The target was rhamnulose-1-phosphate aldolase from Siccibacter.

Target sequence: MLNILDAWFVQGMIKATSDAWLKGWDERNGGNLTLRLDDADIAPFHADFHTQPRYIALSQPMPLLANTPFIVTGSGKFFRNVQLDPTANLGIVKVDSDGAGYHILWGLTHDAVPTSELPAHFLSHAERIRATQGNDRVIMHCHATNLIALTYVLENDSNLITRKLWEGSTECLVVFPDGVGILPWMVPGTDEIGRATADAMQKHALVLWPFHGVFGSGPTLDETFGLIDTAEKSAEVLVKVYAMGGMKQTITRQELIALGQRFGVSPMQSALNLYD

Starting minibinder sequence: GEEEFKKFLLKFLRLLVELAKKYIKKMDKEHKKVMYDLMFSVWYIITKPEISKEDKKKLGEQIKEYLKVLGDLKEMIEEVKKSEAYKKVMEYLQ

Backbone model:
């Protein structure tokens, strides 16, 4: 009964990674996922932890995340394989009291290490914690196909991309009223792109890497997956609309205002006022 | 010097993070916002290549203002003000 593999956070990571693979967002070892936990979440499973946890130093200390446990995907691991062997493909890490590094408490067997993007995830976690007063717990990176496709055809402008995604499906304004950030193209796996992503996360729960993928943040795995899924659905609709010759009509500015009022959300004003 | 100042800023930040976790259940939404803003203000100064006199003045004013807003949390504020880290940081900011 009290097996760590049955823990809600392990089962959640299995489901999210499996579903993202089935959606076609995470080919090979593409994508990475981290979930911020509390000590109370992991305490019942102490008997499953490594007796000699490995320690990995962070090149940039994260004192803002001191003593914080996370469950994370492993470097080079395939989302499609997480369900087959969660202990080999996932790990629980805990940032030390100084923020100088972290211990691998569980998982990542056979000397596996966390995703190479973990430092970038930590930076984004810190920014989302501030932006949401501690509510956001998940950072998810994946290669959502239609969102990527839009980065080839829409100008690289957060206001434009946000407005178009709101126009592609009624749900979008309500699900991401703070809009979508987009970076200039940058080499992946660098401190620079990690900092730039985290900077955009100050304002947005969704950030696009043009020609590459998306980062999303939310309070739970379900909400974060749903956030990306909603934006991706709108992007898919837009791709189809553009292939059919473009829009003849869509949701107006006044209708977006009414929608925001009905659901109690405050839309990103620069996207709302883009051309109306 | 500046290296010693950053050393105490980091100790102060570690204390703030620990206290945020310890007192989180007693914090309302405004307390949480201010506490995170305080922690980020200290962290941003630590990460700067050079800390100007203007940076020190602004940080000193921010710390005083933020701790005033957090004043309802008397036990937490007492732990902050008694700490070596806080005292040293405020000395450097004078």
């Amino acid at each position: 009964m009290l097996n760590i593999l049955d823990a809600w956070f392990v089962q959640g990571m299995i489901k999210a990674t499996s579903d993202a693979w089935l959606k076609g967002w995470d080919e090979r070892n593409g994508g990475n996922l981290t979930l911020r936990l509390d000590d109370a979440d992991i305490a019942p499973f102490h008997a499953d932890f490594h007796t000699q946890p490995r320690y990995i130093a962070l090149s940039q200390p994260m004192p803002l995340l001191a003593n914080t446990p996370f469950i994370v995907t492993g470097s080079g691991k395939f989302f499609r394989n997480v369900q087959l062997d969660p202990t080999a493909n996932l790990g629980i890490v805990k940032v030390d009291s100084d923020g100088a590094g972290y211990h691998i408490l569980w998982g990542l067997t056979h000397d596996a290490v966390p995703t190479s993007e973990l430092p970038a995830h930590f930076l984004s976690h810190a920014e989302r914690i501030r932006a949401t007063q501690g509510n956001d717990r998940v950072i998810m990176h994946c290669h959502a196909t239609n969102l990527i496709a839009l980065t080839y055809v829409l100008e690289n402008d957060s206001n434009l991309i946000t407005r178009k995604l709101w126009e592609g499906s009624t749900e979008c304004l309500v699900v991401f009223p703070d809009g979508v950030g987009i970076l200039p193209w940058m080499v992946p796996g660098t401190d620079e792109i990690g900092r730039a992503t985290a900077d955009a996360m100050q304002k947005h729960a969704l950030v696009l890497w043009p020609f590459h993928g998306v980062f999303g943040s939310g309070p739970t795995l379900d909400e974060t997956f749903g956030l990306i899924d909603t934006a991706e659905k709108s992007a898919e609709v837009l791709v189809k609309v553009y292939a059919m010759g473009g829009m003849k009509q869509t949701i107006t500015r006044q209708e977006l205002i009414a929608l925001g009022q009905r659901f109690g959300v405050s839309p990103m004003q620069s996207a709302l006022n883009l051309y109306d | 010097g500046e290296e010693e100042f950053k050393k105490f800023l980091l100790k102060f930040l570690r204390l703030l993070v620990e206290l945020a976790k310890k007192y989180i259940k007693k914090m309302d939404k405004e307390h949480k916002k201010v506490m995170y803003d305080l922690m980020f203000s200290v962290w941003y100064i630590i990460t700067k290549p050079e800390i100007s006199k203007e940076d020190k003045k602004k940080l000193g004013e921010q710390i005083k203002e933020y701790l005033k807003v957090l004043g309802d949390l008397k036990e937490m504020i007492e732990e902050v003000k008694k700490s070596e880290a806080y005292k040293k940081v405020m000395e450097y900011l004078q």

All structures and binding outcomes described here were predicted by computer, not measured.

## Round 1: methionine at position 40

The first change put methionine in place of Phe40, on the binder's second helix. The phenylalanine ring had rested against the target's loop residue Leu64 and against Ala126, Glu127 and Arg130 on a target helix. The variant's predicted affinity sank far below that of the starting design, which remained the parent sequence, the one on which further changes were made.

The variant could not be placed reliably on the target. Methionine is hydrophobic but slim and flexible, so it may have lacked the broad, rigid surface needed to span loop and helix.

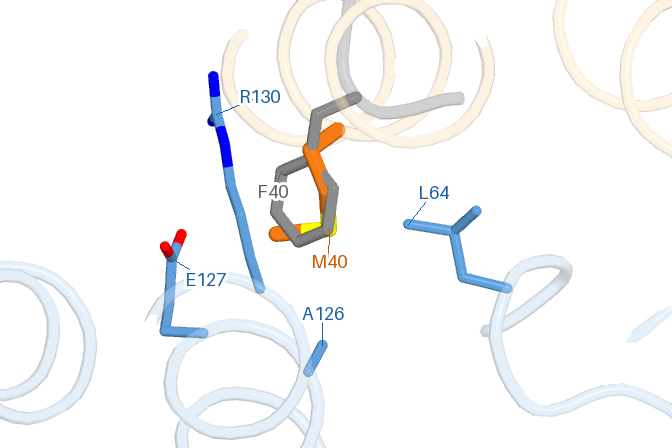
Methionine (orange) in place of the binder's Phe40 (gray), with target residues Leu64, Ala126, Glu127 and Arg130 in blue. Dashes in these pictures mark polar contacts in a single prediction; the text counts only contacts that most of the models share.

## Round 2: isoleucine at position 40

Next came isoleucine in place of Phe40, at the same spot between the target's Leu64 and the helix bearing Arg130. With this change, the design was expected to rank far below the parent sequence as a binder, and phenylalanine stayed.

No dependable bound structure emerged. Isoleucine branches close to the backbone and has a shorter reach than phenylalanine, which suggested that hydrophobicity without the matching shape was not enough.

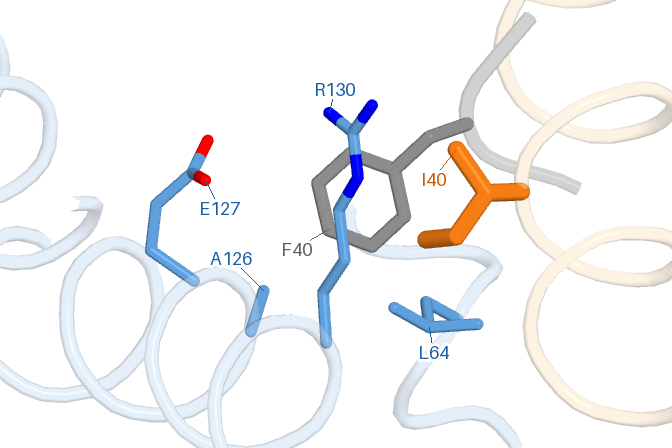
Isoleucine in place of the binder's Phe40, beside the target's Leu64, Ala126, Glu127 and Arg130.

## Round 3: lysine at position 40

This round tried lysine in place of Phe40, whose target neighbors included the acidic Glu127 and the basic Arg130. Once lysine was in, the binder was predicted to hold the target much more loosely, and the change was dropped.

The modelled complex was too uncertain to show whether lysine reached Glu127. Losing the ring probably cost packing, and a partly buried positive charge near Arg130 may have added a penalty.

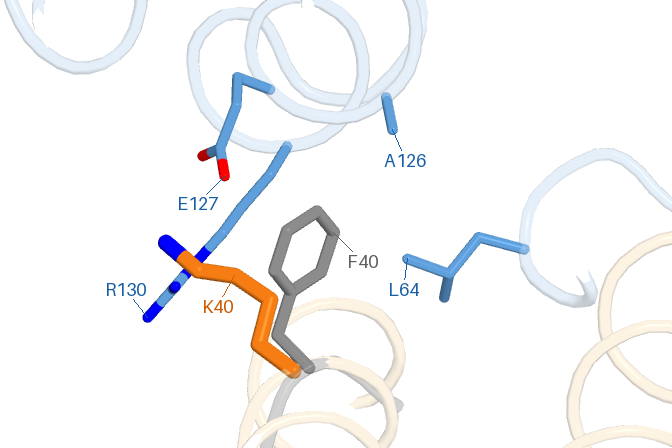
Lysine in place of the binder's Phe40, overlaid on the parent's pose, with target residues Leu64, Ala126, Glu127 and Arg130.

## Round 4: glycine at position 36

One helical turn away, the binder received glycine in place of Tyr36, which had lain across the target's Ile129, Arg130, Gln133 and Gly134, where a helix gives way to a loop. Computed affinity fell steeply, so the parent sequence was kept.

The variant had no trustworthy position on the target. Glycine removes the whole side chain and also tends to destabilize helices, and either effect could have contributed.

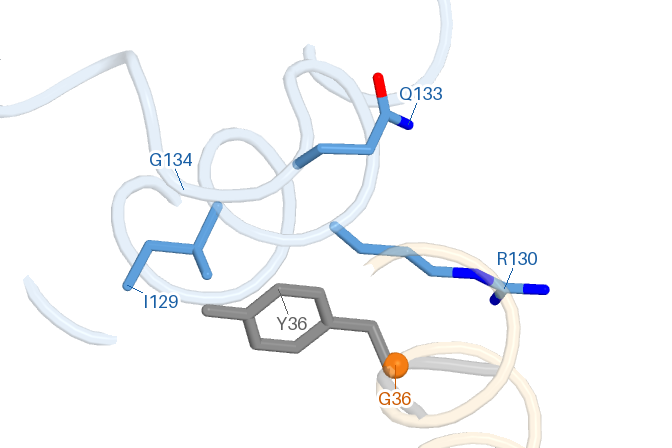
Glycine in place of the binder's Tyr36, overlaid on the parent's pose, with target residues Ile129, Arg130, Gln133 and Gly134.

## Round 5: glutamine at position 39

The next change was glutamine in place of Met39, a second-helix residue that had leaned on the target's Leu64. With glutamine, the design ranked far above the parent sequence in predicted binding and became the new parent.

Gln39 only grazed Leu64, so direct contacts did not explain the gain. Glutamine is about as long as methionine and sits comfortably in helices, and its polar amide may have better suited a position partly open to water.

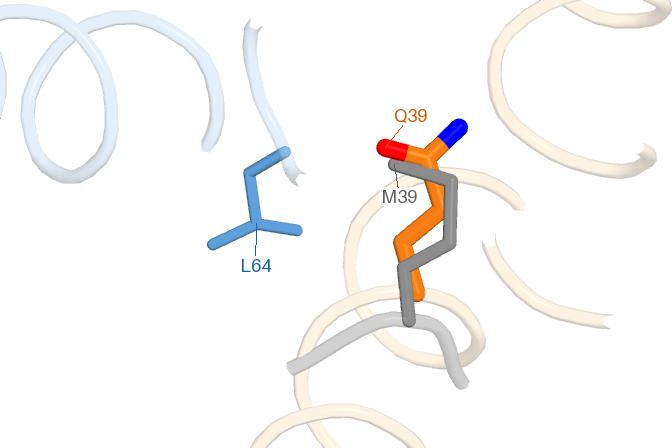
Glutamine in place of the binder's Met39, near the target's Leu64.

## Round 6: tyrosine at position 39

The new parent was given tyrosine in place of Gln39, which had made only glancing contact with the target's Leu64. With that substitution made, modelled binding became much looser, and glutamine was retained.

No reliable arrangement of the two proteins was found. A bulky ring may have crowded the binder residues already gathered around Leu64. Together with the methionine result, this pointed to a preference for a polar side chain of moderate size.

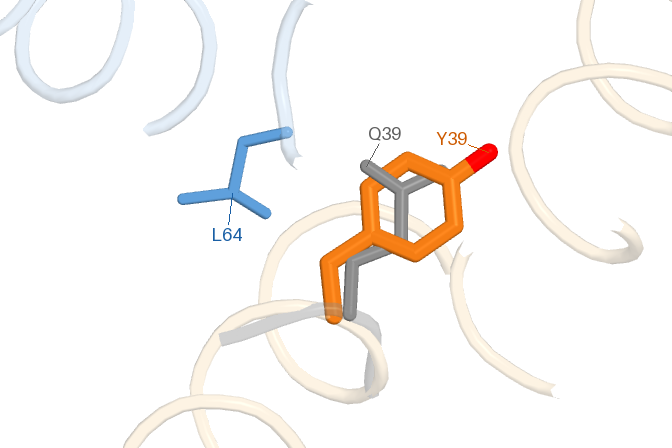
Tyrosine in place of the binder's Gln39, overlaid on the parent's pose, with the target's Leu64.

## Round 7: methionine at position 40, beside Gln39

Methionine in place of Phe40 was tried again, now with Gln39 next door. The ring had still been touching the target's Leu64, Ala126, Glu127 and Arg130. The variant's expected affinity dropped far beneath that of the parent sequence, which stood unchanged.

Its placement was again uncertain. A change can behave differently once its neighbors differ, but the gain at position 39 had apparently not made the ring dispensable.

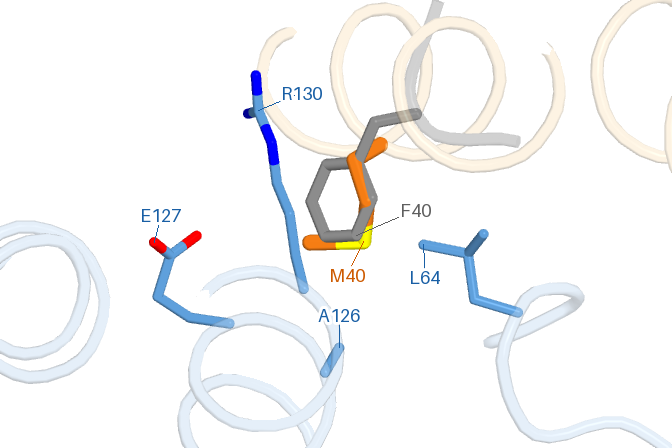
Methionine in place of the binder's Phe40, with the target's Leu64, Ala126, Glu127 and Arg130.

## Round 8: threonine at position 32

Earlier in the second helix, threonine went in place of Lys32, which had rested against the target's Gln133. With threonine, the design was predicted to be a far weaker binder than the parent sequence, and lysine stayed.

The new contacts could not be read with confidence. Lysine offers a long hydrocarbon stem as well as a charge, and the short, branched threonine may have failed to reach Gln133 or made the helix less stable.

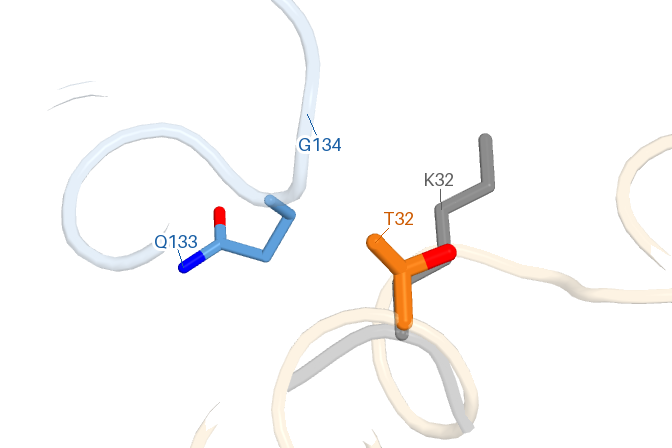
Threonine in place of the binder's Lys32, overlaid on the parent's pose, with target residues Gln133 and Gly134.

## Round 9: glutamine at position 43

This round put glutamine in place of Trp43, whose rings had extended from the second helix to cover the target's Pro63 and Leu64. After the swap, the binder's computed grip was much weaker, and the change was discarded.

The prediction did not settle on a convincing complex. Proline and leucine offer nonpolar surfaces that suit an aromatic face, and a smaller, polar amide probably could not cover them as well.

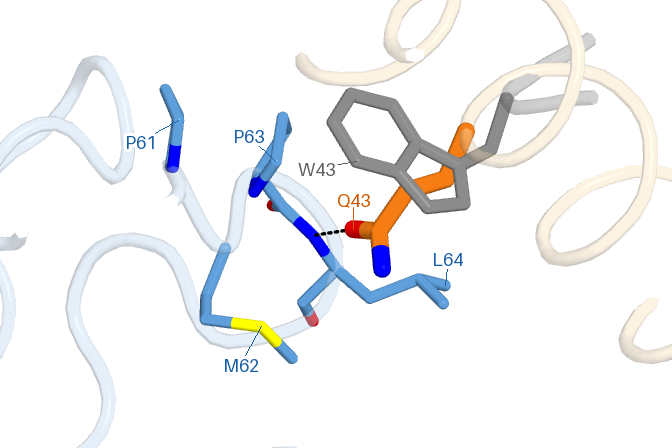
Glutamine in place of the binder's Trp43, beside target residues Pro61, Met62, Pro63 and Leu64.

## Round 10: tryptophan at position 36

The binder next carried tryptophan in place of Tyr36, the partner of the target's Ile129, Arg130, Gln133 and Gly134. Predicted affinity came out far below that of the parent sequence, so tyrosine was kept.

Trp36 still met Ile129 and Arg130 and reached the target's Leu64, but gave up Gln133 and Gly134. On the binder's first helix, Leu10 gained contact with the target's Pro61, while Arg14 touched the target's Pro63 and hydrogen-bonded to its backbone at Asp98. Meanwhile, the binder's Val17 left Leu64, and its Lys21 lost hydrogen bonds to the target backbone at Ala66 and Asn67. The larger ring system seemed to have nudged the whole binder into a poorer fit.

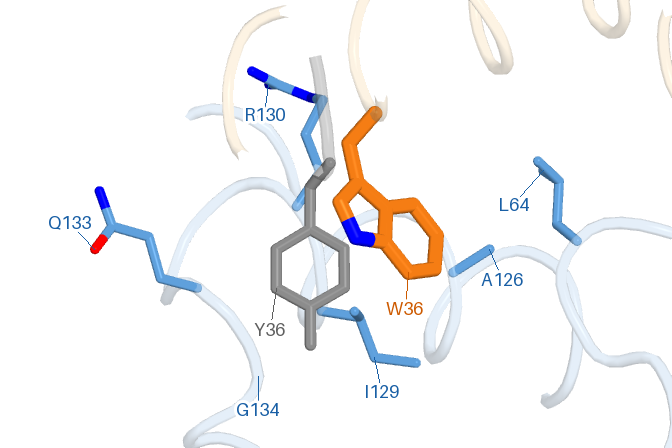
Tryptophan in place of the binder's Tyr36, with target residues Leu64, Ala126, Ile129, Arg130, Gln133 and Gly134.

## Round 11: glutamine at position 47

Further along the second helix came glutamine in place of Thr47, which had made no lasting contact with the target. With this change, the design was expected to outrank the parent sequence as a binder, and it took over as parent, carrying both Gln39 and Gln47.

Gln47 made no consistent contact either, leaving the gain unexplained by the interface. Glutamine favors helices more than threonine does, so it may have steadied the helix that presented the binder's Tyr36, Phe40 and Trp43.

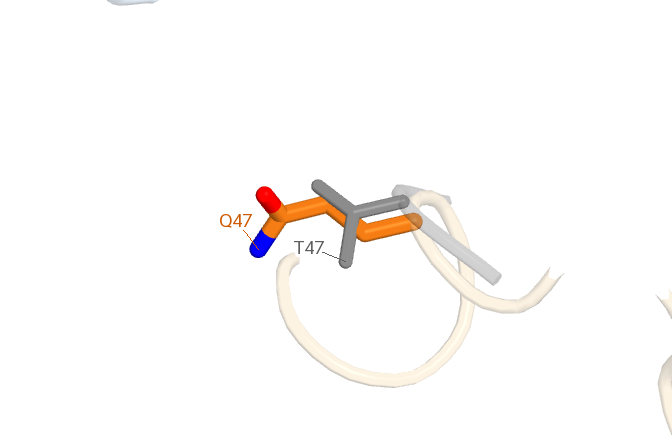
Glutamine in place of the binder's Thr47, with no target residue near enough to be drawn.

## Round 12: leucine at position 14

On the first helix, leucine went in place of Arg14, which had formed a salt bridge with the target's loop residue Asp98. Once leucine was present, the binder was predicted to hold the target much more tightly, and the change joined the parent sequence.

Leu14 nestled against the target's Pro63 and Asp98. Salt bridges near water often contribute little, because both charges must shed some hydration and a flexible side chain must hold still. Compact nonpolar packing against the proline was plausibly worth more.

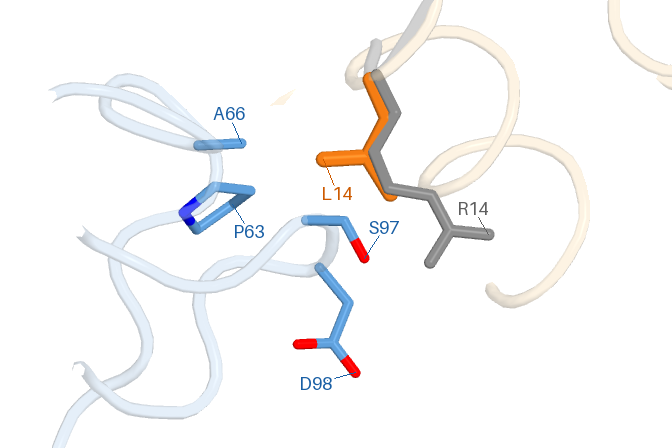
Leucine in place of the binder's Arg14, with target residues Pro63, Ala66, Ser97 and Asp98.

## Round 13: asparagine at position 21

Also on the first helix, asparagine was tried in place of Lys21, which had hydrogen-bonded to the target's Thr68 and to its backbone at Ala66 and Asn67. The variant's modelled affinity stayed about level with that of the parent sequence, and the change was not carried forward.

Asn21 merely brushed Ala66, while the binder's Tyr44 gained a hydrogen bond to the target's Glu127. That bond may have offset the loss, or the lysine's bonds may have offered little advantage over bonds to water.

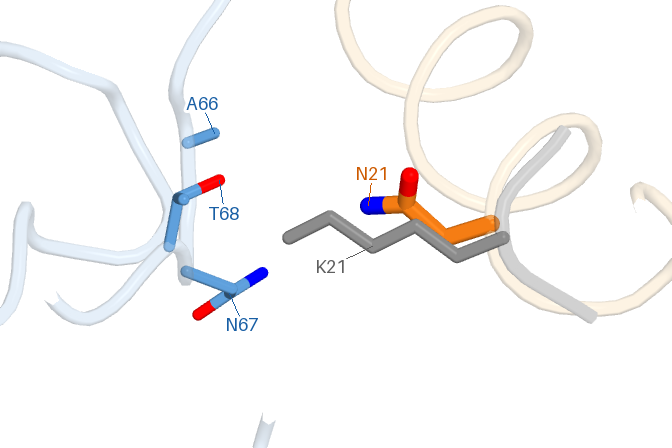
Asparagine in place of the binder's Lys21, near target residues Ala66, Asn67 and Thr68.

## Round 14: valine at position 36

This round set valine in place of Tyr36, whose ring had spanned the target's Ile129, Arg130, Gln133 and Gly134. With valine, the design fell far behind the parent sequence in predicted binding, and tyrosine remained.

Val36 touched only Arg130, and the binder's Lys29 and Lys32 both lost contact with the target's Gln133. Valine was probably too short to keep this region seated. Taken with glycine and tryptophan, it suggested a site closely matched to tyrosine's size and shape.

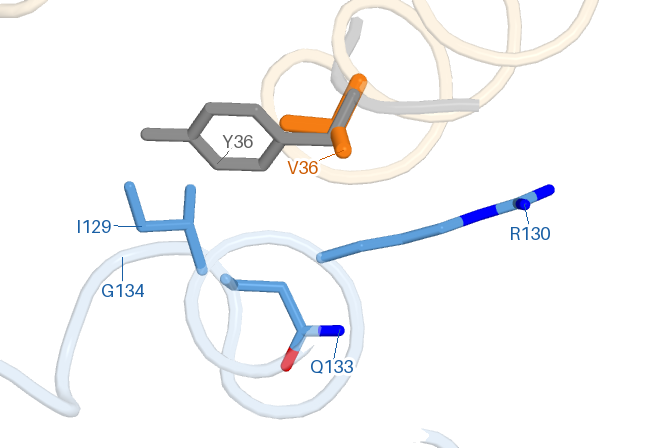
Valine in place of the binder's Tyr36, with target residues Ile129, Arg130, Gln133 and Gly134.

## What the predictions favored

The best design combined leucine in place of Arg14, glutamine in place of Met39 and glutamine in place of Thr47. It had a confidently modelled interface and was predicted to bind far better than the start.

Final sequence: GEEEFKKFLLKFLLLLVELAKKYIKKMDKEHKKVMYDLQFSVWYIIQKPEISKEDKKKLGEQIKEYLKVLGDLKEMIEEVKKSEAYKKVMEYLQ

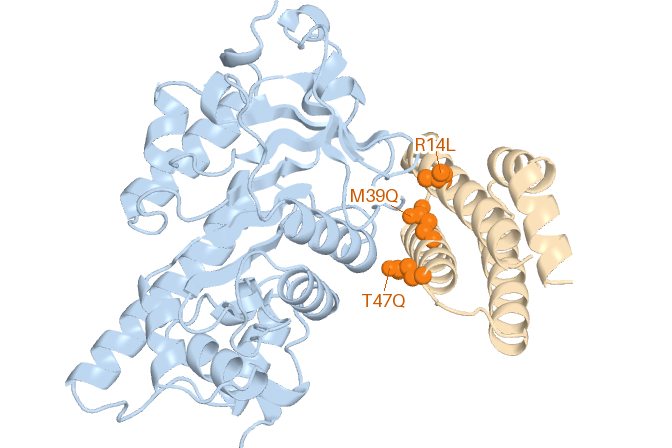
The whole final complex, with the target in pale blue, the binder in pale orange and the side chains that differ from the start as orange spheres.

Above all, the predictions favored an aromatic stripe along the binder's second helix: Tyr36 against the target's Ile129, Arg130, Gln133 and Gly134, Phe40 between the target's Leu64 and its neighboring helix, and Trp43 over the target's Pro63 and Leu64. Nonpolar side chains on the first helix covered that same loop, with leucine preferred to arginine at position 14. The binder's Leu10, Leu13 and Val17 shared in this packing, and its Asp37 formed a salt bridge with the target's Arg130, though none of these was varied.

Around that core, the predictions preferred the long lysine at binder position 32 and polar, helix-friendly glutamine at 39 and 47, while position 21 accepted lysine or asparagine. They weighed against removing any ring of the stripe, enlarging the one at 36, putting methionine or tyrosine at 39, and using threonine at 32 or 47.